The target is a DUF1018 domain-containing protein from Bacteroidales.

Target sequence: MTTQTSNPHKWLFAHLQTAHGYDDINEARAALVFEYSDGKTSSLSELYNKYPKLYQRMRRDLSAQQKKDTDQLDPARKRLIAAIFGNLEHRRITADMAYVKGIACRAAKEERFNDIPLNVLKNLYNRFKNKNLQNELDELLTSLSL

Starting minibinder sequence: SKYLRRKAERIKQQIQDKKNQKDELNDLLATGKLSGKEYNATFEEIDKLTEQLRALAKEYRDVQEEIAQ

Structure prediction before any mutation:
């Protein structure tokens, strides 16, 4: 008996892990299938076999969203990293990439830097950017004896 | 130059007042007792005060440079 080495739904489970992390993937899958089937089923197997056009619509929609998010992830990661390095430089802390990513992960409540969602990356960037502006203000006030 | 010195003193007082307001909000954040909505609103006000302080500090610098001429 050969083990099944390809699963036509691997793309969906990868998407769900990316979108939800490790939280309740089976429930998220069932809800998504129910939504895309217009309430006809919660079974992924049934959607695939009985409603293949609805399955393909789900695949197209989720793939398009994932591509858009992926295209923005690397620039967002780089901006956040630079903003954190700027903060550490002001505080005269020498740091490597692992230290900087550790800061980001703790702030995002994620174990892995590459798992930080795009919206969180943008929010953290703004917070560290604002901290850097605060540091510049403090230097300006000090230079004016204020 | 009396006019410029009075203007500088007014700006200095405005800076001190906003620094005090910002310090109060930072103390409030430090309590750890704010809800998510309250936290976000407080953080936004701190950012607003920071921008206002930057503008006042630059204005103060310009006035002091004028006094020095």
């Amino acid at each position: 008996m050969t083990t099944q080495t390809s699963n036509p739904h691997k793309w969906l489970f990868a998407h769900l892990q990316t979108a939800h992390g490790y939280d309740d993937i089976n429930e998220a899958r069932a809800a998504l299938v129910f939504e895309y089937s217009d309430g006809k089923t919660s079974s992924l197997s049934e959607l695939y076999n009985k409603y293949p056009k609805l399955y393909q619509r789900m695949r197209r929609d989720l793939s398009a969203q994932q591509k858009k998010d992926t295209d923005q992830l690397d620039p967002a990661r780089k901006r956040l990293i630079a903003a954190i390095f700027g903060n550490l430089e002001h505080r005269r802390i020498t740091a490597d990439m692992a230290y900087v990513k550790g800061i980001a992960c703790r702030a995002a409540k994620e174990e892995r830097f590459n798992d930080i969602p795009l919206n969180v990356l943008k929010n953290l960037y703004n917070r560290f950017k604002n901290k850097n502006l605060q540091n510049e203000l403090d230097e300006l006030l000090t230079s004016l004896s204020l | 130059s009396k006019y410029l010195r009075r203007k500088a003193e007014r700006i200095k007082q405005q800076i001190q007042d906003k620094k005090n307001q910002k310090d109060e909000l930072n103390d409030l954040l430090a309590t750890g007792k704010l809800s998510g909505k309250e936290y976000n609103a407080t953080f936004e006000e701190i950012d607003k005060l920071t921008e206002q302080l930057r503008a006042l500090a630059k204005e103060y610098r310009d006035v002091q440079e004028e006094i020095a001429q």

All structures and binding outcomes described here are computational predictions, and none has been measured.

The first mutant changes F to L at position 43, in the binder's second helix, and is predicted to improve binding. The starting design cannot be placed on the target with confidence, so there are no reliable contacts for F43, and L43 makes no consistent contact of its own. The smaller side chain may be easier to accommodate, but the contacts do not explain the gain. This mutant becomes the baseline, the design on which further mutations are made and against which they are judged.

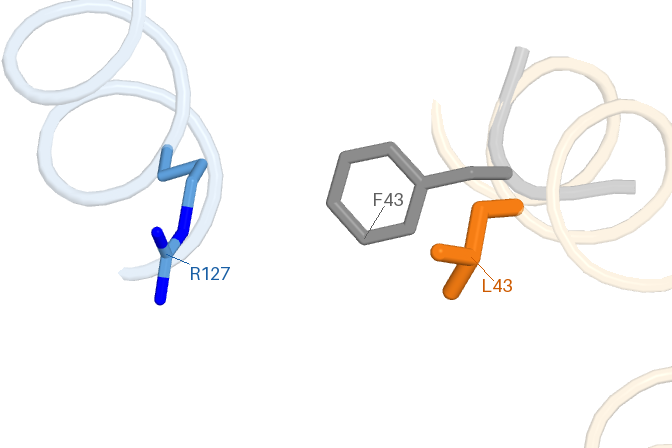
F to L at position 43 is shown near target R127, with the old side chain in gray, the new one in orange and the target residue in blue. Only one of the repeated predictions is pictured each time, with dashes for its possible hydrogen bonds; some don't hold up in repeat predictions, and the text doesn't count them.

Changing R to I at position 54, also in the second helix, is predicted to improve binding. R54 forms a salt bridge with target E136, whereas I54 packs against that glutamate and the target leucines around it, L133, L137 and L140. Binder K58 takes over the salt bridge and leans on target L140, while binder T50 shifts from target Q134 to L133. The likely lesson is that this largely nonpolar patch suits a branched hydrocarbon, with the charge on E136 met from one helical turn away. I54 joins the baseline.

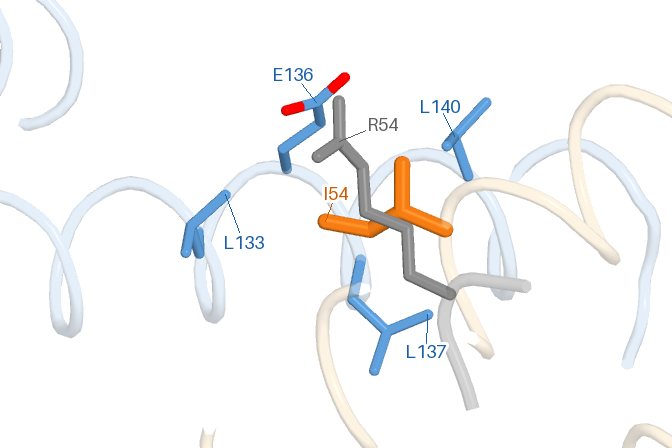
R to I at position 54, with target L133, E136, L137 and L140.

A double mutant, I to H at position 54 and K to M at position 58, is predicted to impair binding. H54 only grazes target L137 and L140, where isoleucine packs closely. M58 cannot form the salt bridge with target E136 and has little contact with L140, and binder E51 comes away from target L133. Both packing and charge pairing suffer, so the loss cannot be assigned to either mutation alone. Neither is kept.

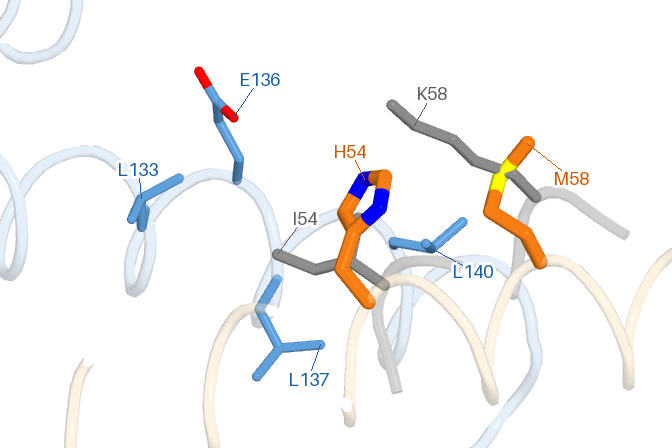
I to H at position 54 and K to M at position 58, with target L133, E136, L137 and L140.

With R to K at position 61, further along the second helix, predicted binding is essentially unchanged. Both residues rest against target L144, probably through the hydrocarbon stretch that each carries ahead of its charged tip. The baseline keeps R61.

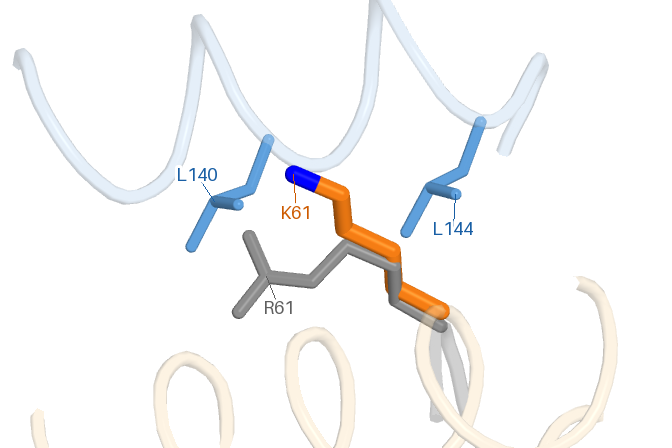
R to K at position 61, beside target L140 and L144.

The mutation of A to F at position 57 is predicted to impair binding severely. In the baseline, the methyl group of A57 sits against target L140, and with phenylalanine in its place the binder no longer adopts a dependable position on the target. A plausible reading is that the helices approach too closely here to admit an aromatic ring. A57 stays.

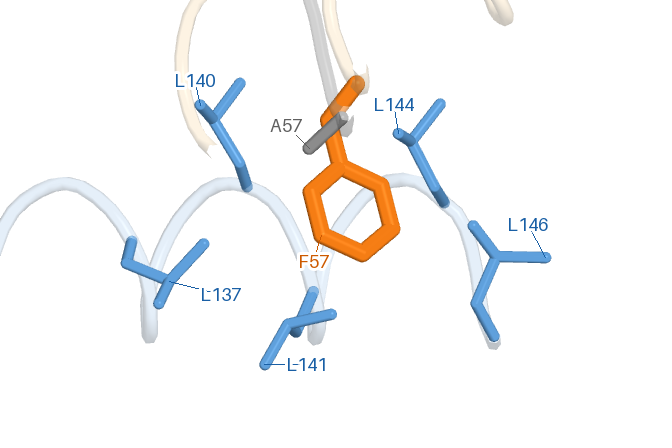
A to F at position 57, with target L137, L140, L141, L144 and L146.

In the binder's first helix, K to W at position 19 is predicted to leave binding about the same. K19 lies against target L141 and donates a hydrogen bond to the backbone of target L146. W19 keeps the L141 contact and reaches target L137 but gives up the hydrogen bond. The added packing may simply offset the lost polar interaction, and the mutation is not carried forward.

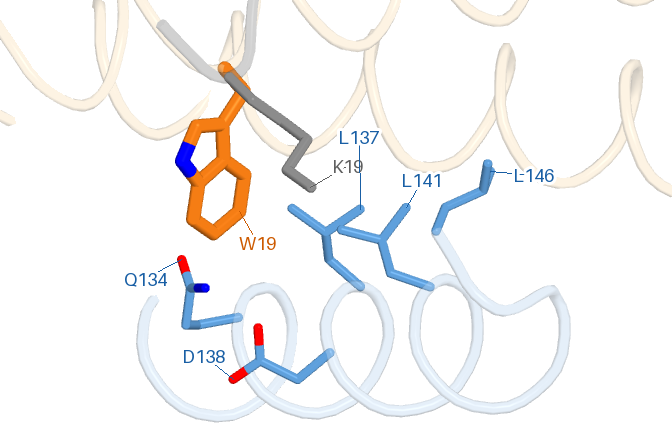
K to W at position 19, with target Q134, L137, D138, L141 and L146.

Mutating I to K at position 54 is predicted to impair binding. K54 forms a salt bridge with target E136 and still touches L137, but the packing against L133 and L140 is gone. Binder K58 loses both its salt bridge and its contact with target L140, and binder E51 leaves target L133. As with the original arginine, a positive charge here seems to displace an ion pair that K58 can supply, while covering the leucines less well. The baseline retains I54.

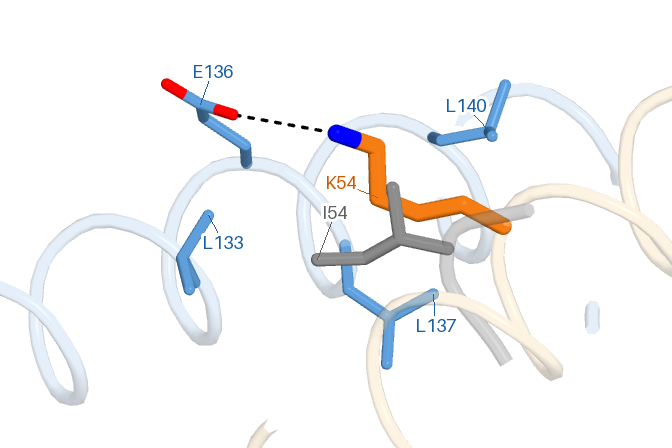
I to K at position 54, with target L133, E136, L137 and L140.

A charge reversal, E to K at position 51 in the second helix, has little effect on predicted binding. E51 pairs with target K129 and packs against target L133, and K51 preserves only the packing. The salt bridge therefore appears to contribute little, as is common for ion pairs that compete with water. E51 remains.

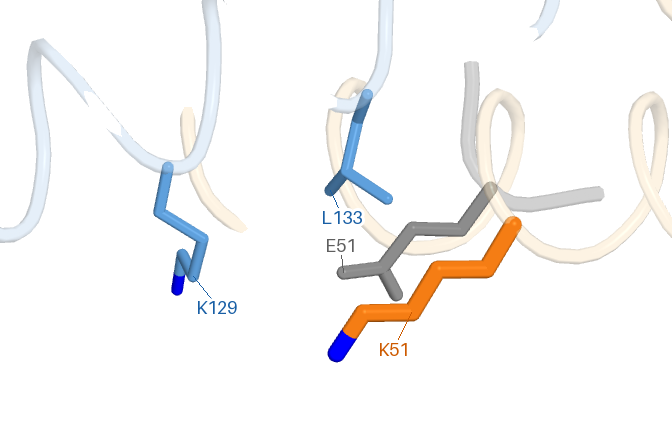
E to K at position 51, beside target K129 and L133.

Together, E to T at position 44 and L to Q at position 53 are predicted to improve binding. Both lie in the second helix. Neither residue at position 44 has a persistent contact with the target, and Q53 packs against target L137 just as L53 does. The differences appear elsewhere: binder L43 now meets target N126 and binder D47 meets target L133, while binder K19 lets go of target L141 and L146 and binder I54 loses L133. This suggests a shift in how the binder sits, but it does not clearly explain the gain or show which mutation is responsible. Both enter the baseline.

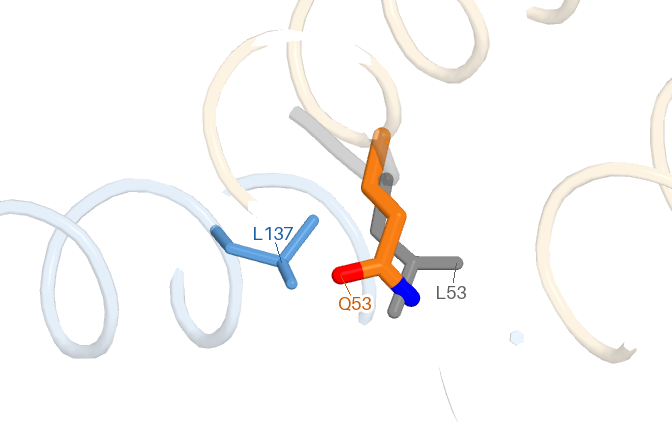
L to Q at position 53, beside target L137.

The mutant with R to E at position 61 is predicted to bind about as well as this baseline. E61 rests against target L144 as arginine does, despite the opposite charge, which supports the view that the contact depends on the stem of the side chain. R61 is retained.

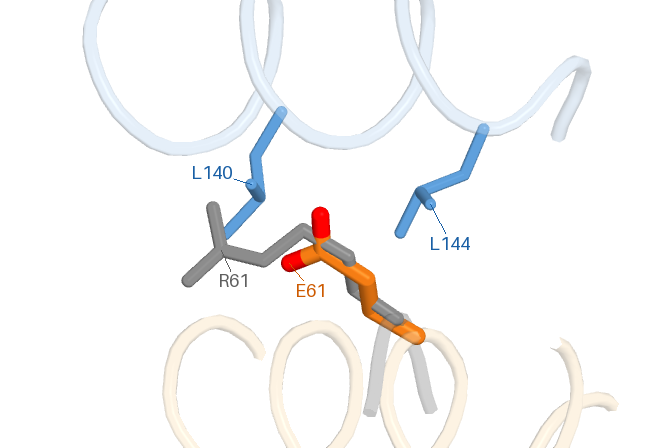
R to E at position 61, beside target L140 and L144.

Changing A to S at position 57 is predicted to impair binding greatly. S57 still packs against target L140, and the model even gains a contact between binder I54 and target L133 and a salt bridge between binder K58 and target E136. The contacts thus do not account for the loss. One possibility is that a hydroxyl group pressed against leucine sheds its water without finding a hydrogen-bond partner. Taken with the phenylalanine result, this suggests that the position needs a residue both small and nonpolar. The baseline keeps alanine.

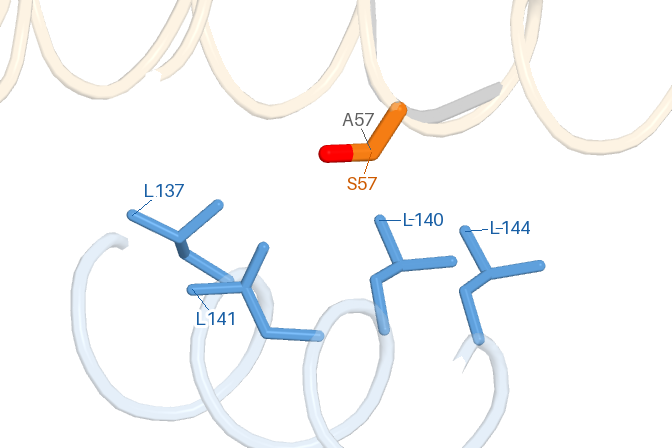
A to S at position 57, with the old binder laid onto the new pose beside target L137, L140, L141 and L144.

The mutation of D to G at position 47, in the second helix, is predicted to improve binding. D47 hydrogen-bonds to target N130 and packs against N130 and L133, whereas glycine only brushes them. Its neighbours gain, however: the backbone of binder L43 forms a hydrogen bond with target N130, binder E51 pairs with target K129, and binder I54 recovers target L133. Although glycine usually costs a helix some stability, removing this side chain may let the surrounding surface settle more favorably on the target. G47 is carried forward.

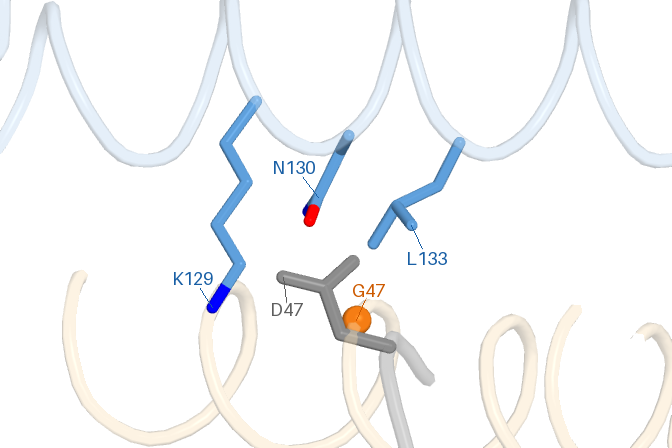
D to G at position 47, with target K129, N130 and L133.

Tested on this baseline, E to K at position 51 is again predicted to make little difference to binding. K51 keeps the packing against target L133 but puts a positive charge near target K129 in place of the salt bridge. Binder N40 also loses its hydrogen bond to target N126. Neither polar interaction appears essential, and the baseline is unchanged.

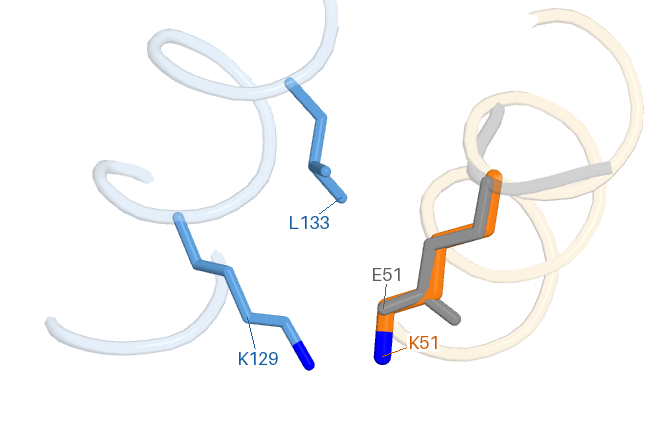
E to K at position 51, with target K129 and L133.

The mutant carrying I to W at position 54 is predicted to have impaired binding. W54 packs against target E136, L137 and L140 but misses L133, which isoleucine reaches. Binder E51 loses its salt bridge with target K129, and binder K58 loses its contact with target L140. Hydrophobicity alone seems insufficient, perhaps because the broad indole ring disturbs the fit of its neighbours. I54 stays.

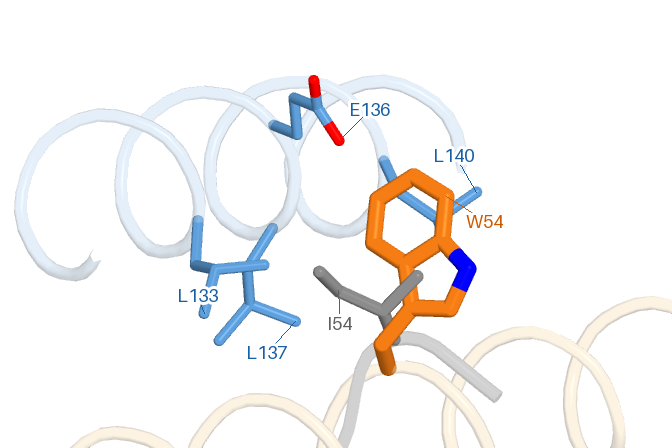
I to W at position 54, with target L133, E136, L137 and L140.

Combining L to Y at position 43 with G to K at position 47 is predicted to impair binding. Y43 keeps leucine's contact with target R127 and its backbone hydrogen bond to target N130, but no longer packs against N126. K47 adds a backbone hydrogen bond to N130 and lies against target L133, yet the links from binder N40 to target N126 and from binder E51 to target K129 disappear. Extra bulk may crowd this end of the interface, although the effects of the two mutations cannot be separated. Both are set aside.

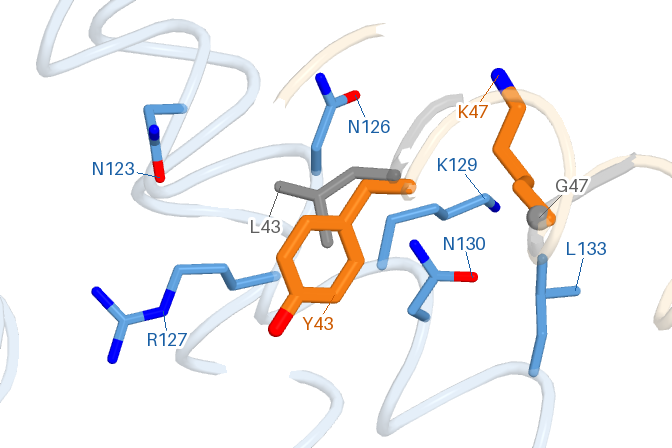
L to Y at position 43 and G to K at position 47, with target N123, N126, R127, K129, N130 and L133.

Predicted binding holds steady with K to R at position 58. Arginine maintains the salt bridge with target E136, though lysine's packing against target L140 is lost, as is the hydrogen bond from binder N40 to target N126. Either positive residue appears adequate, and the baseline keeps K58.

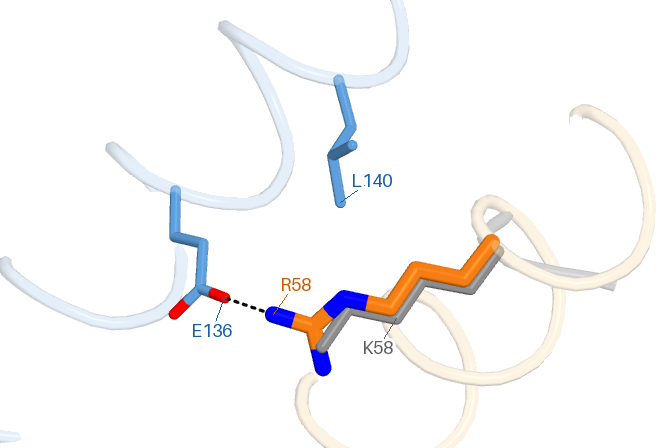
K to R at position 58, beside target E136 and L140.

Repeating R to K at position 61 on the current baseline is predicted neither to improve nor to impair binding appreciably. The contact with target L144 persists, and the hydrogen bond between binder N40 and target N126 again lapses without evident cost. R61 remains.

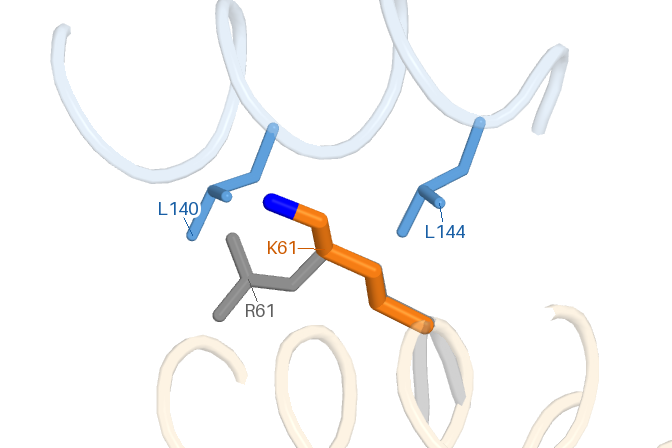
R to K at position 61, with target L140 and L144.

The best design overall carries F to L at position 43, E to T at position 44, D to G at position 47, L to Q at position 53 and R to I at position 54. It is predicted to bind far better than the starting design, and its interface is modelled with confidence.

Final sequence: SKYLRRKAERIKQQIQDKKNQKDELNDLLATGKLSGKEYNATLTEIGKLTEQQIALAKEYRDVQEEIAQ

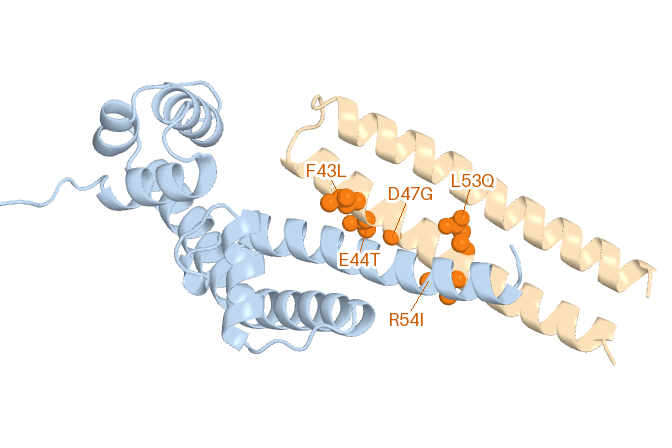
The whole final complex, with the target in pale blue, the binder in pale orange and the side chains that differ from the start as orange spheres.

The predictions favor a binder that lays a helix closely along the target's strip of leucines, L133, L137, L140 and L144. Binder positions 54 and 57 appear to carry this interface. Position 54 does best with isoleucine, a medium-sized, branched hydrophobic residue, and position 57 with the small, nonpolar alanine. Binder T50, Q53 and Y60 extend the packing, and lysine or arginine at position 58 pairs with target E136. From the first helix, binder K12 touches target L146 and binder K22 hydrogen-bonds to target Q134.

At the polar end of the site, around target N126, R127 and N130, the predictions favor leucine at binder position 43 and glycine at position 47. Positions 51 and 61 accept either charge, with their packing preserved. The choices to avoid are a bulky or polar residue at position 57, a positive charge or large ring at position 54, and larger side chains at positions 43 and 47 together.